The target was the PpiC domain of the foldase PrsA from Streptococcus agalactiae serotype V.

Target sequence: TPETSVQVIKLDAEDKAKSVLKDVKADGADFAKIAKEKTTATDKKVEYKFDSAGTTLPKEVMSAAFKLDKNGVSDVVSTVDSTTYKTSYYIIKVTD

Starting antibody Fv, numbered sequentially along each chain: VH: EVQLQQSGPELVKPGASVKMSCKASGYGASVNVMNWVKQSHGKSLEWIGRIIADHGITFYNQKFKGKATLTVDKSSRTAHMELRSLTSADSALYFCVRGGDDSDNYFAYWGQGTTVTVSS VL: DILLTQSPAILSVSPGERVSFSCRASQSIGNNLHWYQQRTNGSPRLVIKYASTLESGIPSRFSGSGSGTDFTLSINSVESEDIADYYCQQDLKGPVTFGGGTKLEIK

Predicted structure:
């Protein structure tokens, strides 16, 4: 199965996600470095592959990644967990 | 520091509706995710619901579906709760509450409460 | 819905004593348990988040412990300002639920 490689930044508030989005879309930005600095993911994980057994990424994140070309950076993707009622925010870059 | 300022007390007749407000102020203030809690007789706390404005989604405690309606006006940083078809059982103290961030489901910030008294 | 049972309903202690508040969940909630203090005529105030993490601005005499189903809030030397009702709250599964509360009194 083809693999898609992505870098992901998880954030805990809409306004924080919009700020980080501006940072990663700036000329010369290093997405991976910003992601490691800013992610609120507990494990600080930034790198993901879609067809791995350990896909903990929400479906909205994977869907957004699917629409990007290599090196594309998404807009802010927000998710709502129907079990916990928690919201989370993500920014994605496809790295393949 | 975020502060939540709620509208004043309401004295209403059975069968009426009330709409109360909760205005967020201070650095980092947001109403994108807001919760409401009922406190009866100064004791039991009941979660009413959560509105997530950027998704247009509201989760309600089943007990309050049809009773409460939650809305948000992001431009004025104000959340609202409307309670309809009031009875004496609705007499309580109502709080708006939010977490530290949008993702948090613990409640770091509480309004001062709005007292609703339903009397004949 | 996840039921939170707090016991006892009332704790009556002397200043300087150590007290512990109990909260038991009807099913495992990991560390998704938070504690609040509510003084008379006041709004609830977050004391402990995620079972054991002290909220900023809360005195260090407060601590929390437990995971799964059994949780404890402790005050290691009670002061008069600690007179209040204490509530636990879970956020693992909606609807969000609270315990029935424990009242702390000073003898």

All structures and effects on binding described here are a model's predictions, not measurements.

The first design carried H:Ser103→Arg in CDR-H3 (H: and L: mark the heavy and light chains; target residues have no prefix). The serine lay against Asp12 and hydrogen-bonded to the backbones of Asp12 and Thr87. The mutation was predicted to weaken binding, so the starting Fv remained the reference. Arginine made a salt bridge to Asp12 and a hydrogen bond to Ser88, but came close to Lys10 and Lys86, whose repulsion may have outweighed those gains.

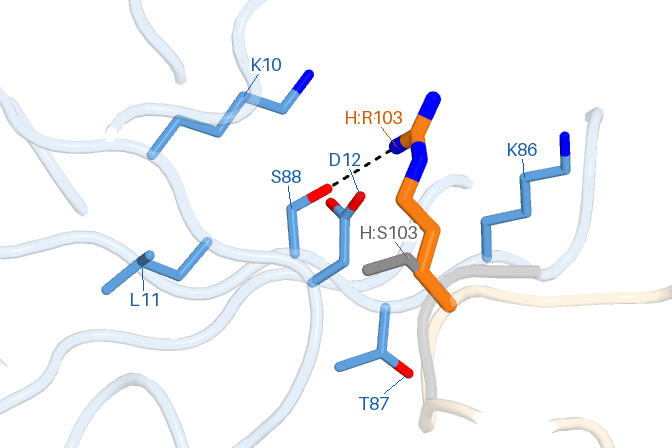
H:Ser103→Arg, with the old side chain gray, the new one orange, and target residues including Lys10, Asp12 and Lys86 blue. Only one of the repeated predictions is pictured each time, with dashes for its possible hydrogen bonds; a bond that most other predictions lack is treated as absent in the text.

H:Phe59→Tyr added a hydroxyl to a CDR-H2 ring that rested on Val80 and Tyr85. This design ranked worse. Tyrosine kept both partners, but H:Ile57 lost Val80 and H:Asp54 lost its hydrogen bond to Tyr89, so accommodating the hydroxyl may have unsettled the loop.

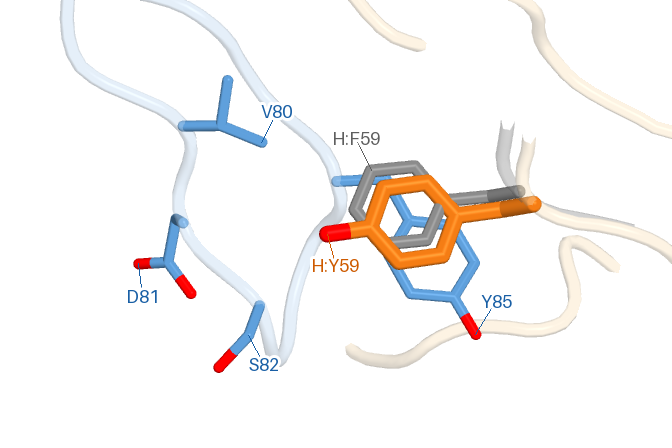
H:Phe59→Tyr beside target Val80, Ser82 and Tyr85.

In CDR-L3, L:Gly94→Ser replaced a glycine whose backbone hydrogen-bonded to that of Thr83. The result was expected to be a much weaker binder. The complex could not be modelled reliably; perhaps this close approach left no room for a side chain, or needed a conformation that favors glycine.

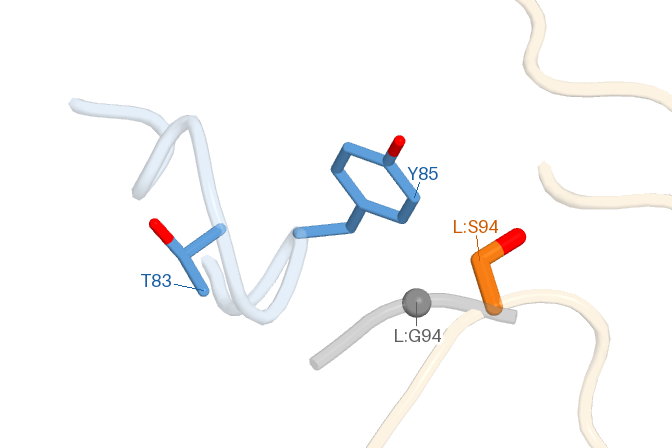
L:Gly94→Ser near target Thr83 and Tyr85.

H:Val33→His changed a CDR-H1 residue that only grazed Thr87. It was predicted to be beneficial, and this design became the reference. Histidine both packed against Thr87 and hydrogen-bonded to it. A longer, polar side chain apparently suited this strand threonine well enough to offset lost hydrogen bonds to Tyr89 and a lost salt bridge between H:Lys74 and Glu14.

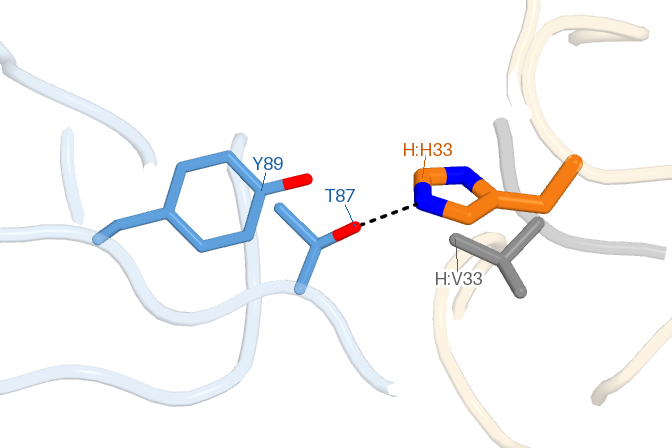
H:Val33→His with target Thr87 and Tyr89.

L:Gly94→Ser was then tried on the new reference, where the glycine still held the Thr83 backbone. It ranked far worse. Again no dependable binding mode emerged, suggesting that the heavy-chain gain could not compensate for disturbing CDR-L3.

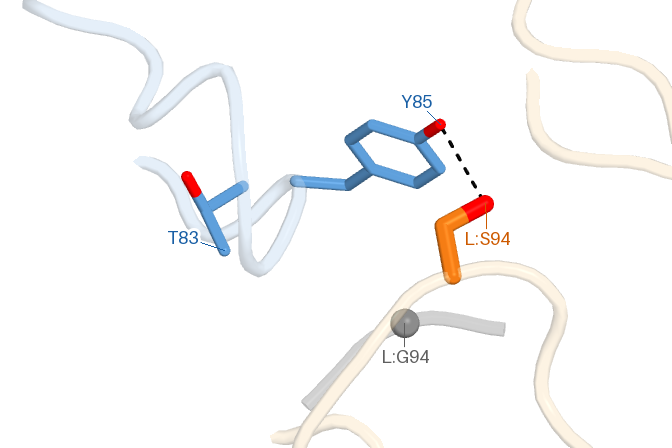
L:Gly94→Ser alongside target Thr83 and Tyr85.

H:Phe59→Val shrank the side chain that now covered Val80, Ser82 and Tyr85. The design was predicted to bind far more weakly. Its placement was too uncertain to read contacts from, but a short, branched valine probably could not span the surface the ring had covered.

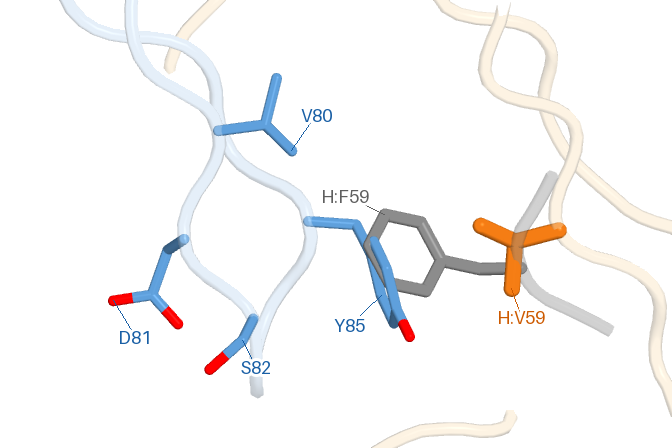
H:Phe59→Val facing target Val80, Ser82 and Tyr85.

H:Arg50→Ile + H:Ile52→Met altered CDR-H2, where the arginine hydrogen-bonded to the Tyr85 backbone and the isoleucine touched Val80. Together they were predicted to be strongly deleterious. H:Ile50 lay against Tyr85 without the hydrogen bond, while H:Met52 reached Val80 and Lys86. Losing the polar anchor was a plausible cause, though neither mutation was tested alone.

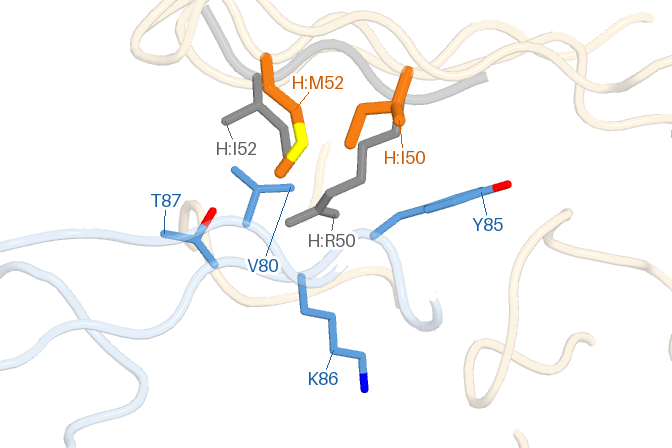
H:Arg50→Ile + H:Ile52→Met among target Val80, Tyr85 and Lys86.

In H:Ile57→Trp + L:Lys93→Glu, the original residues leaned on Val80 and Thr83, respectively. This pair ranked far below the reference and gave no trustworthy complex. Tryptophan may have crowded the Val80 patch, or the charge reversal may have disturbed CDR-L3.

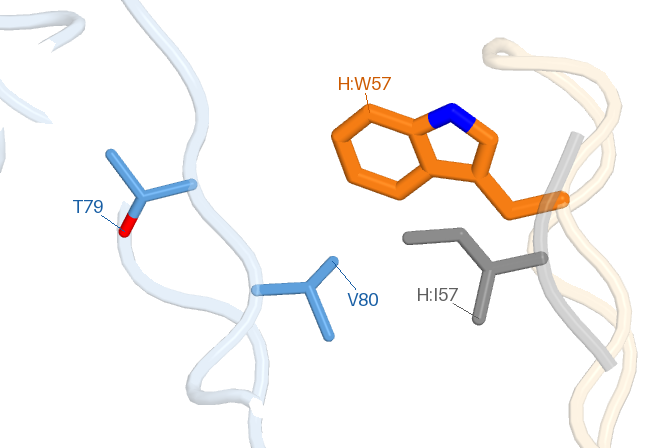
H:Ile57→Trp next to target Thr79 and Val80.

H:His33→Glu exchanged the ring that packed and hydrogen-bonded against Thr87 for a carboxylate. Binding was predicted to weaken. Glutamate kept the hydrogen bond but lost the packing, which suggested that histidine's advantage lay partly in the surface it covered.

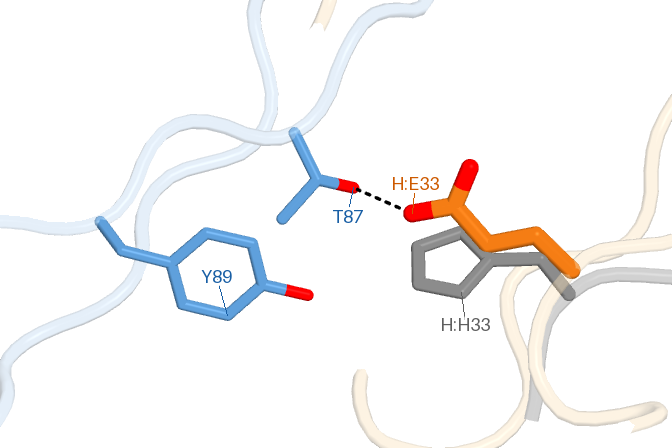
H:His33→Glu with target Thr87 and Tyr89.

H:Gly28→Ser + H:Asp101→Arg involved a CDR-H1 glycine with no persistent contact and a CDR-H3 aspartate that brushed Ala13 and Glu14. The combination was predicted to be about neutral and was not kept. Serine found no steady partner, while arginine touched Ala13 and formed a salt bridge to Asp12, a gain possibly cancelled by nearby Lys16.

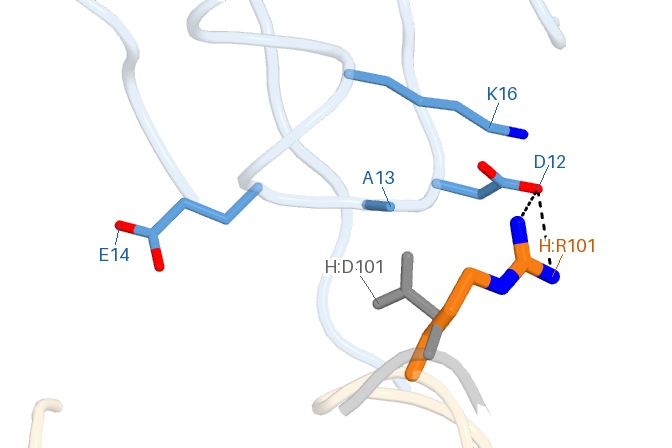
H:Asp101→Arg near target Asp12, Ala13, Glu14 and Lys16.

H:Asp101→Glu lengthened that same loosely engaged aspartate by a methylene. The design was predicted to bind more tightly and became the reference. The glutamate's backbone hydrogen-bonded to that of Lys16, H:Arg98 gained a salt bridge to Asp15, H:Ser30 bonded to Glu14, and H:Asp104 paired with the Asp12 backbone, although H:His55 lost its packing against Ser78. The benefit seemed to come from CDR-H3 resettling along the target helix, more than from the carboxylate itself.

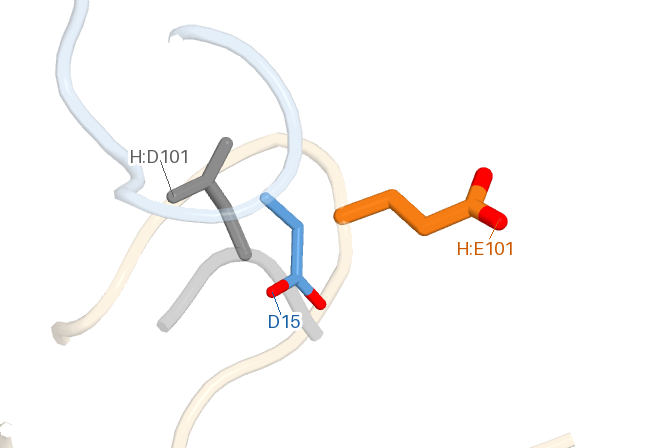
H:Asp101→Glu near target Asp15, with the old binder laid onto the new pose.

L:Leu92→Ile moved the branch point of a CDR-L3 side chain in only glancing contact with Thr84 and Lys86. The ranking hardly changed, and leucine stayed. Isoleucine was just as peripheral, presumably leaving little to gain or lose.

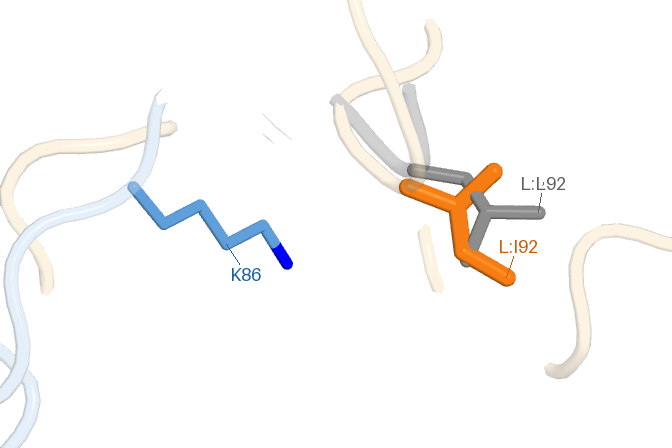
L:Leu92→Ile beside target Lys86.

Next came H:Asp104→Tyr + L:Lys93→Leu. The aspartate sat against Ala13 and Tyr89, hydrogen-bonding to Tyr89 and the backbones of Asp12 and Glu14; the lysine now only skimmed Thr83 and Thr84. The pair was predicted to strengthen binding, and both entered the reference. Tyrosine retained the backbone bonds and packing, extended over Glu14, and traded the Tyr89 hydrogen bond for one to Asp15. H:His55 also regained its packing against Ser78. Leucine remained marginal, so the ring's broader coverage was the likelier explanation, but the mutations were not separated.

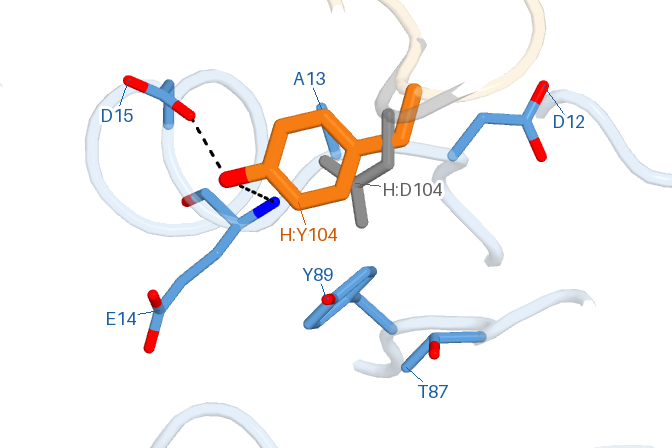
H:Asp104→Tyr among target Asp12, Ala13, Glu14, Asp15 and Tyr89.

H:His55→Gln + H:Tyr104→Arg replaced that helix-facing tyrosine and a CDR-H2 histidine lying along Ser78, Thr79 and Val80. The design was expected to be a far weaker binder. Glutamine preserved the hydrogen bond to Ser78 but packed only against Val80. Arginine left the helix for Asp12 and the like-charged Lys86, and the salt bridge from H:Arg98 to Asp15 disappeared. Either the reduced strand coverage or the looser hold on the helix could have been responsible.

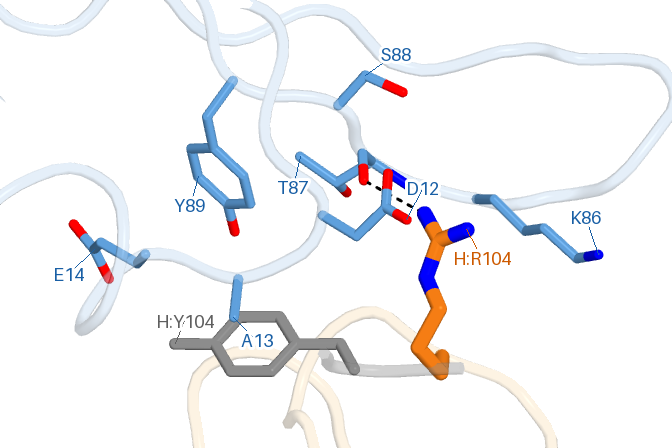
H:Tyr104→Arg with target Asp12, Lys86, Thr87 and Tyr89.

L:Asn32→Asp + L:Gly94→Asp introduced acids at a CDR-L1 position on the fringe of Lys86 and at the glycine bonded to Thr83. They were predicted to be highly deleterious. L:Asp32 made no lasting contact, and L:Asp94 lost the backbone bond and scarcely reached Tyr85. H:Trp47 and H:Arg50 also let go of Tyr85, suggesting that the disturbance spread to the heavy chain.

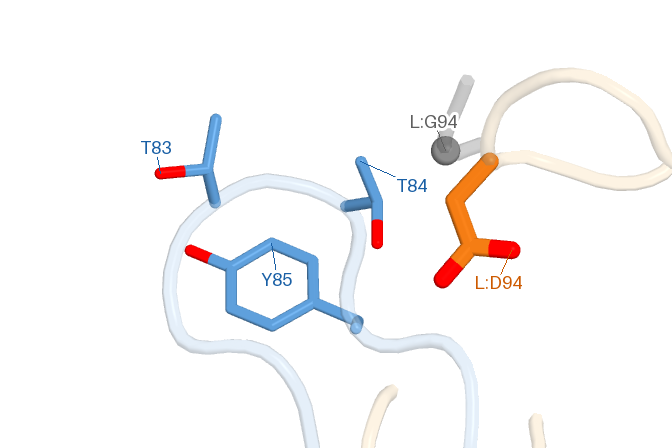
L:Gly94→Asp near target Thr83, Thr84 and Tyr85.

H:Phe59→Lys + H:Asp102→Asn changed the ring over Val80, Ser82 and Tyr85, along with a CDR-H3 aspartate salt-bridged to Lys16. The design ranked much worse. Lysine kept only Tyr85, asparagine could not maintain the ion pair, and L:Asp91 lost its salt bridge to Lys86. Lost packing and lost charge pairing may both have contributed.

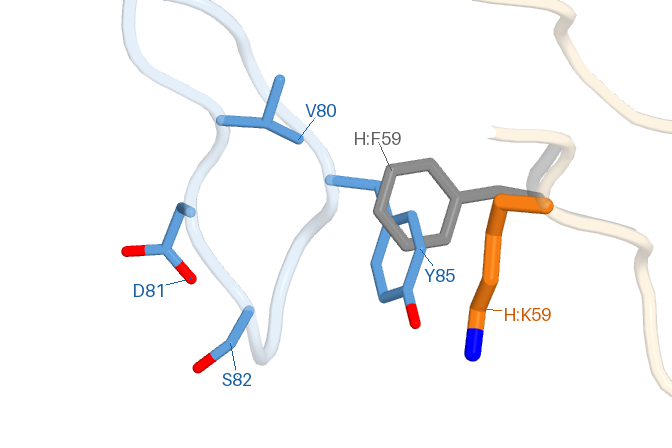
H:Phe59→Lys facing target Val80, Ser82 and Tyr85.

L:Gly94→Asp was also made alone, again at the backbone contact with Thr83. It was predicted to weaken binding greatly, and no reliable pose was found. Since neutral serine had behaved similarly, the problem was probably the presence of a side chain more than its charge.

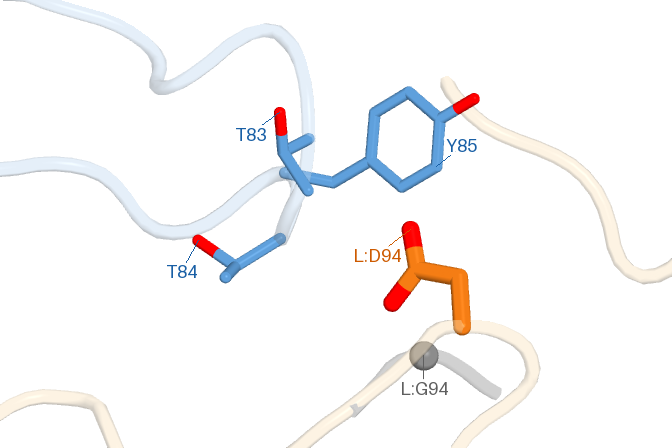
L:Gly94→Asp beside target Thr83, Thr84 and Tyr85.

The best design overall carried H:Val33→His + H:Asp101→Glu + H:Asp104→Tyr + L:Lys93→Leu. It ranked far better than the starting Fv, and its interface was predicted with confidence.

Final sequence: VH: EVQLQQSGPELVKPGASVKMSCKASGYGASVNHMNWVKQSHGKSLEWIGRIIADHGITFYNQKFKGKATLTVDKSSRTAHMELRSLTSADSALYFCVRGGEDSYNYFAYWGQGTTVTVSS VL: DILLTQSPAILSVSPGERVSFSCRASQSIGNNLHWYQQRTNGSPRLVIKYASTLESGIPSRFSGSGSGTDFTLSINSVESEDIADYYCQQDLLGPVTFGGGTKLEIK

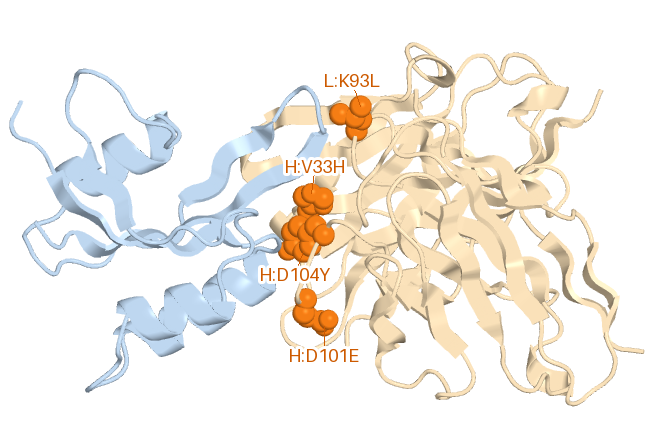
The final complex, with the target pale blue, the binder pale orange, and side chains that differ from the start as orange spheres.

The predictions favored a binder that held both the target's Ser78–Tyr89 hairpin and its Asp12–Lys16 segment. On the hairpin, that meant hydrophobic H:Ile52 and H:Ile57 around Val80, aromatic H:Trp47 and H:Phe59 against Tyr85, and H:His55 along the strand. Polar anchors came from H:Arg50 and L:Gly94 to the target backbone, and from acidic L:Asp91 to Lys86. H:His33 was preferred to valine or glutamate, although its Thr87 contact did not persist in the final model. On the helical side, the favored arrangement had H:Glu101 and aromatic H:Tyr104 against the helix, with H:Arg98 and H:Asp102 complementing the charges of Asp15 and Lys16. The predictions argued against adding a side chain at L:Gly94, replacing H:Phe59, or bringing arginine close to Lys86. Less directly, the paired mutations also argued against giving up the H:Arg50 hydrogen bond or the salt bridges to the helix.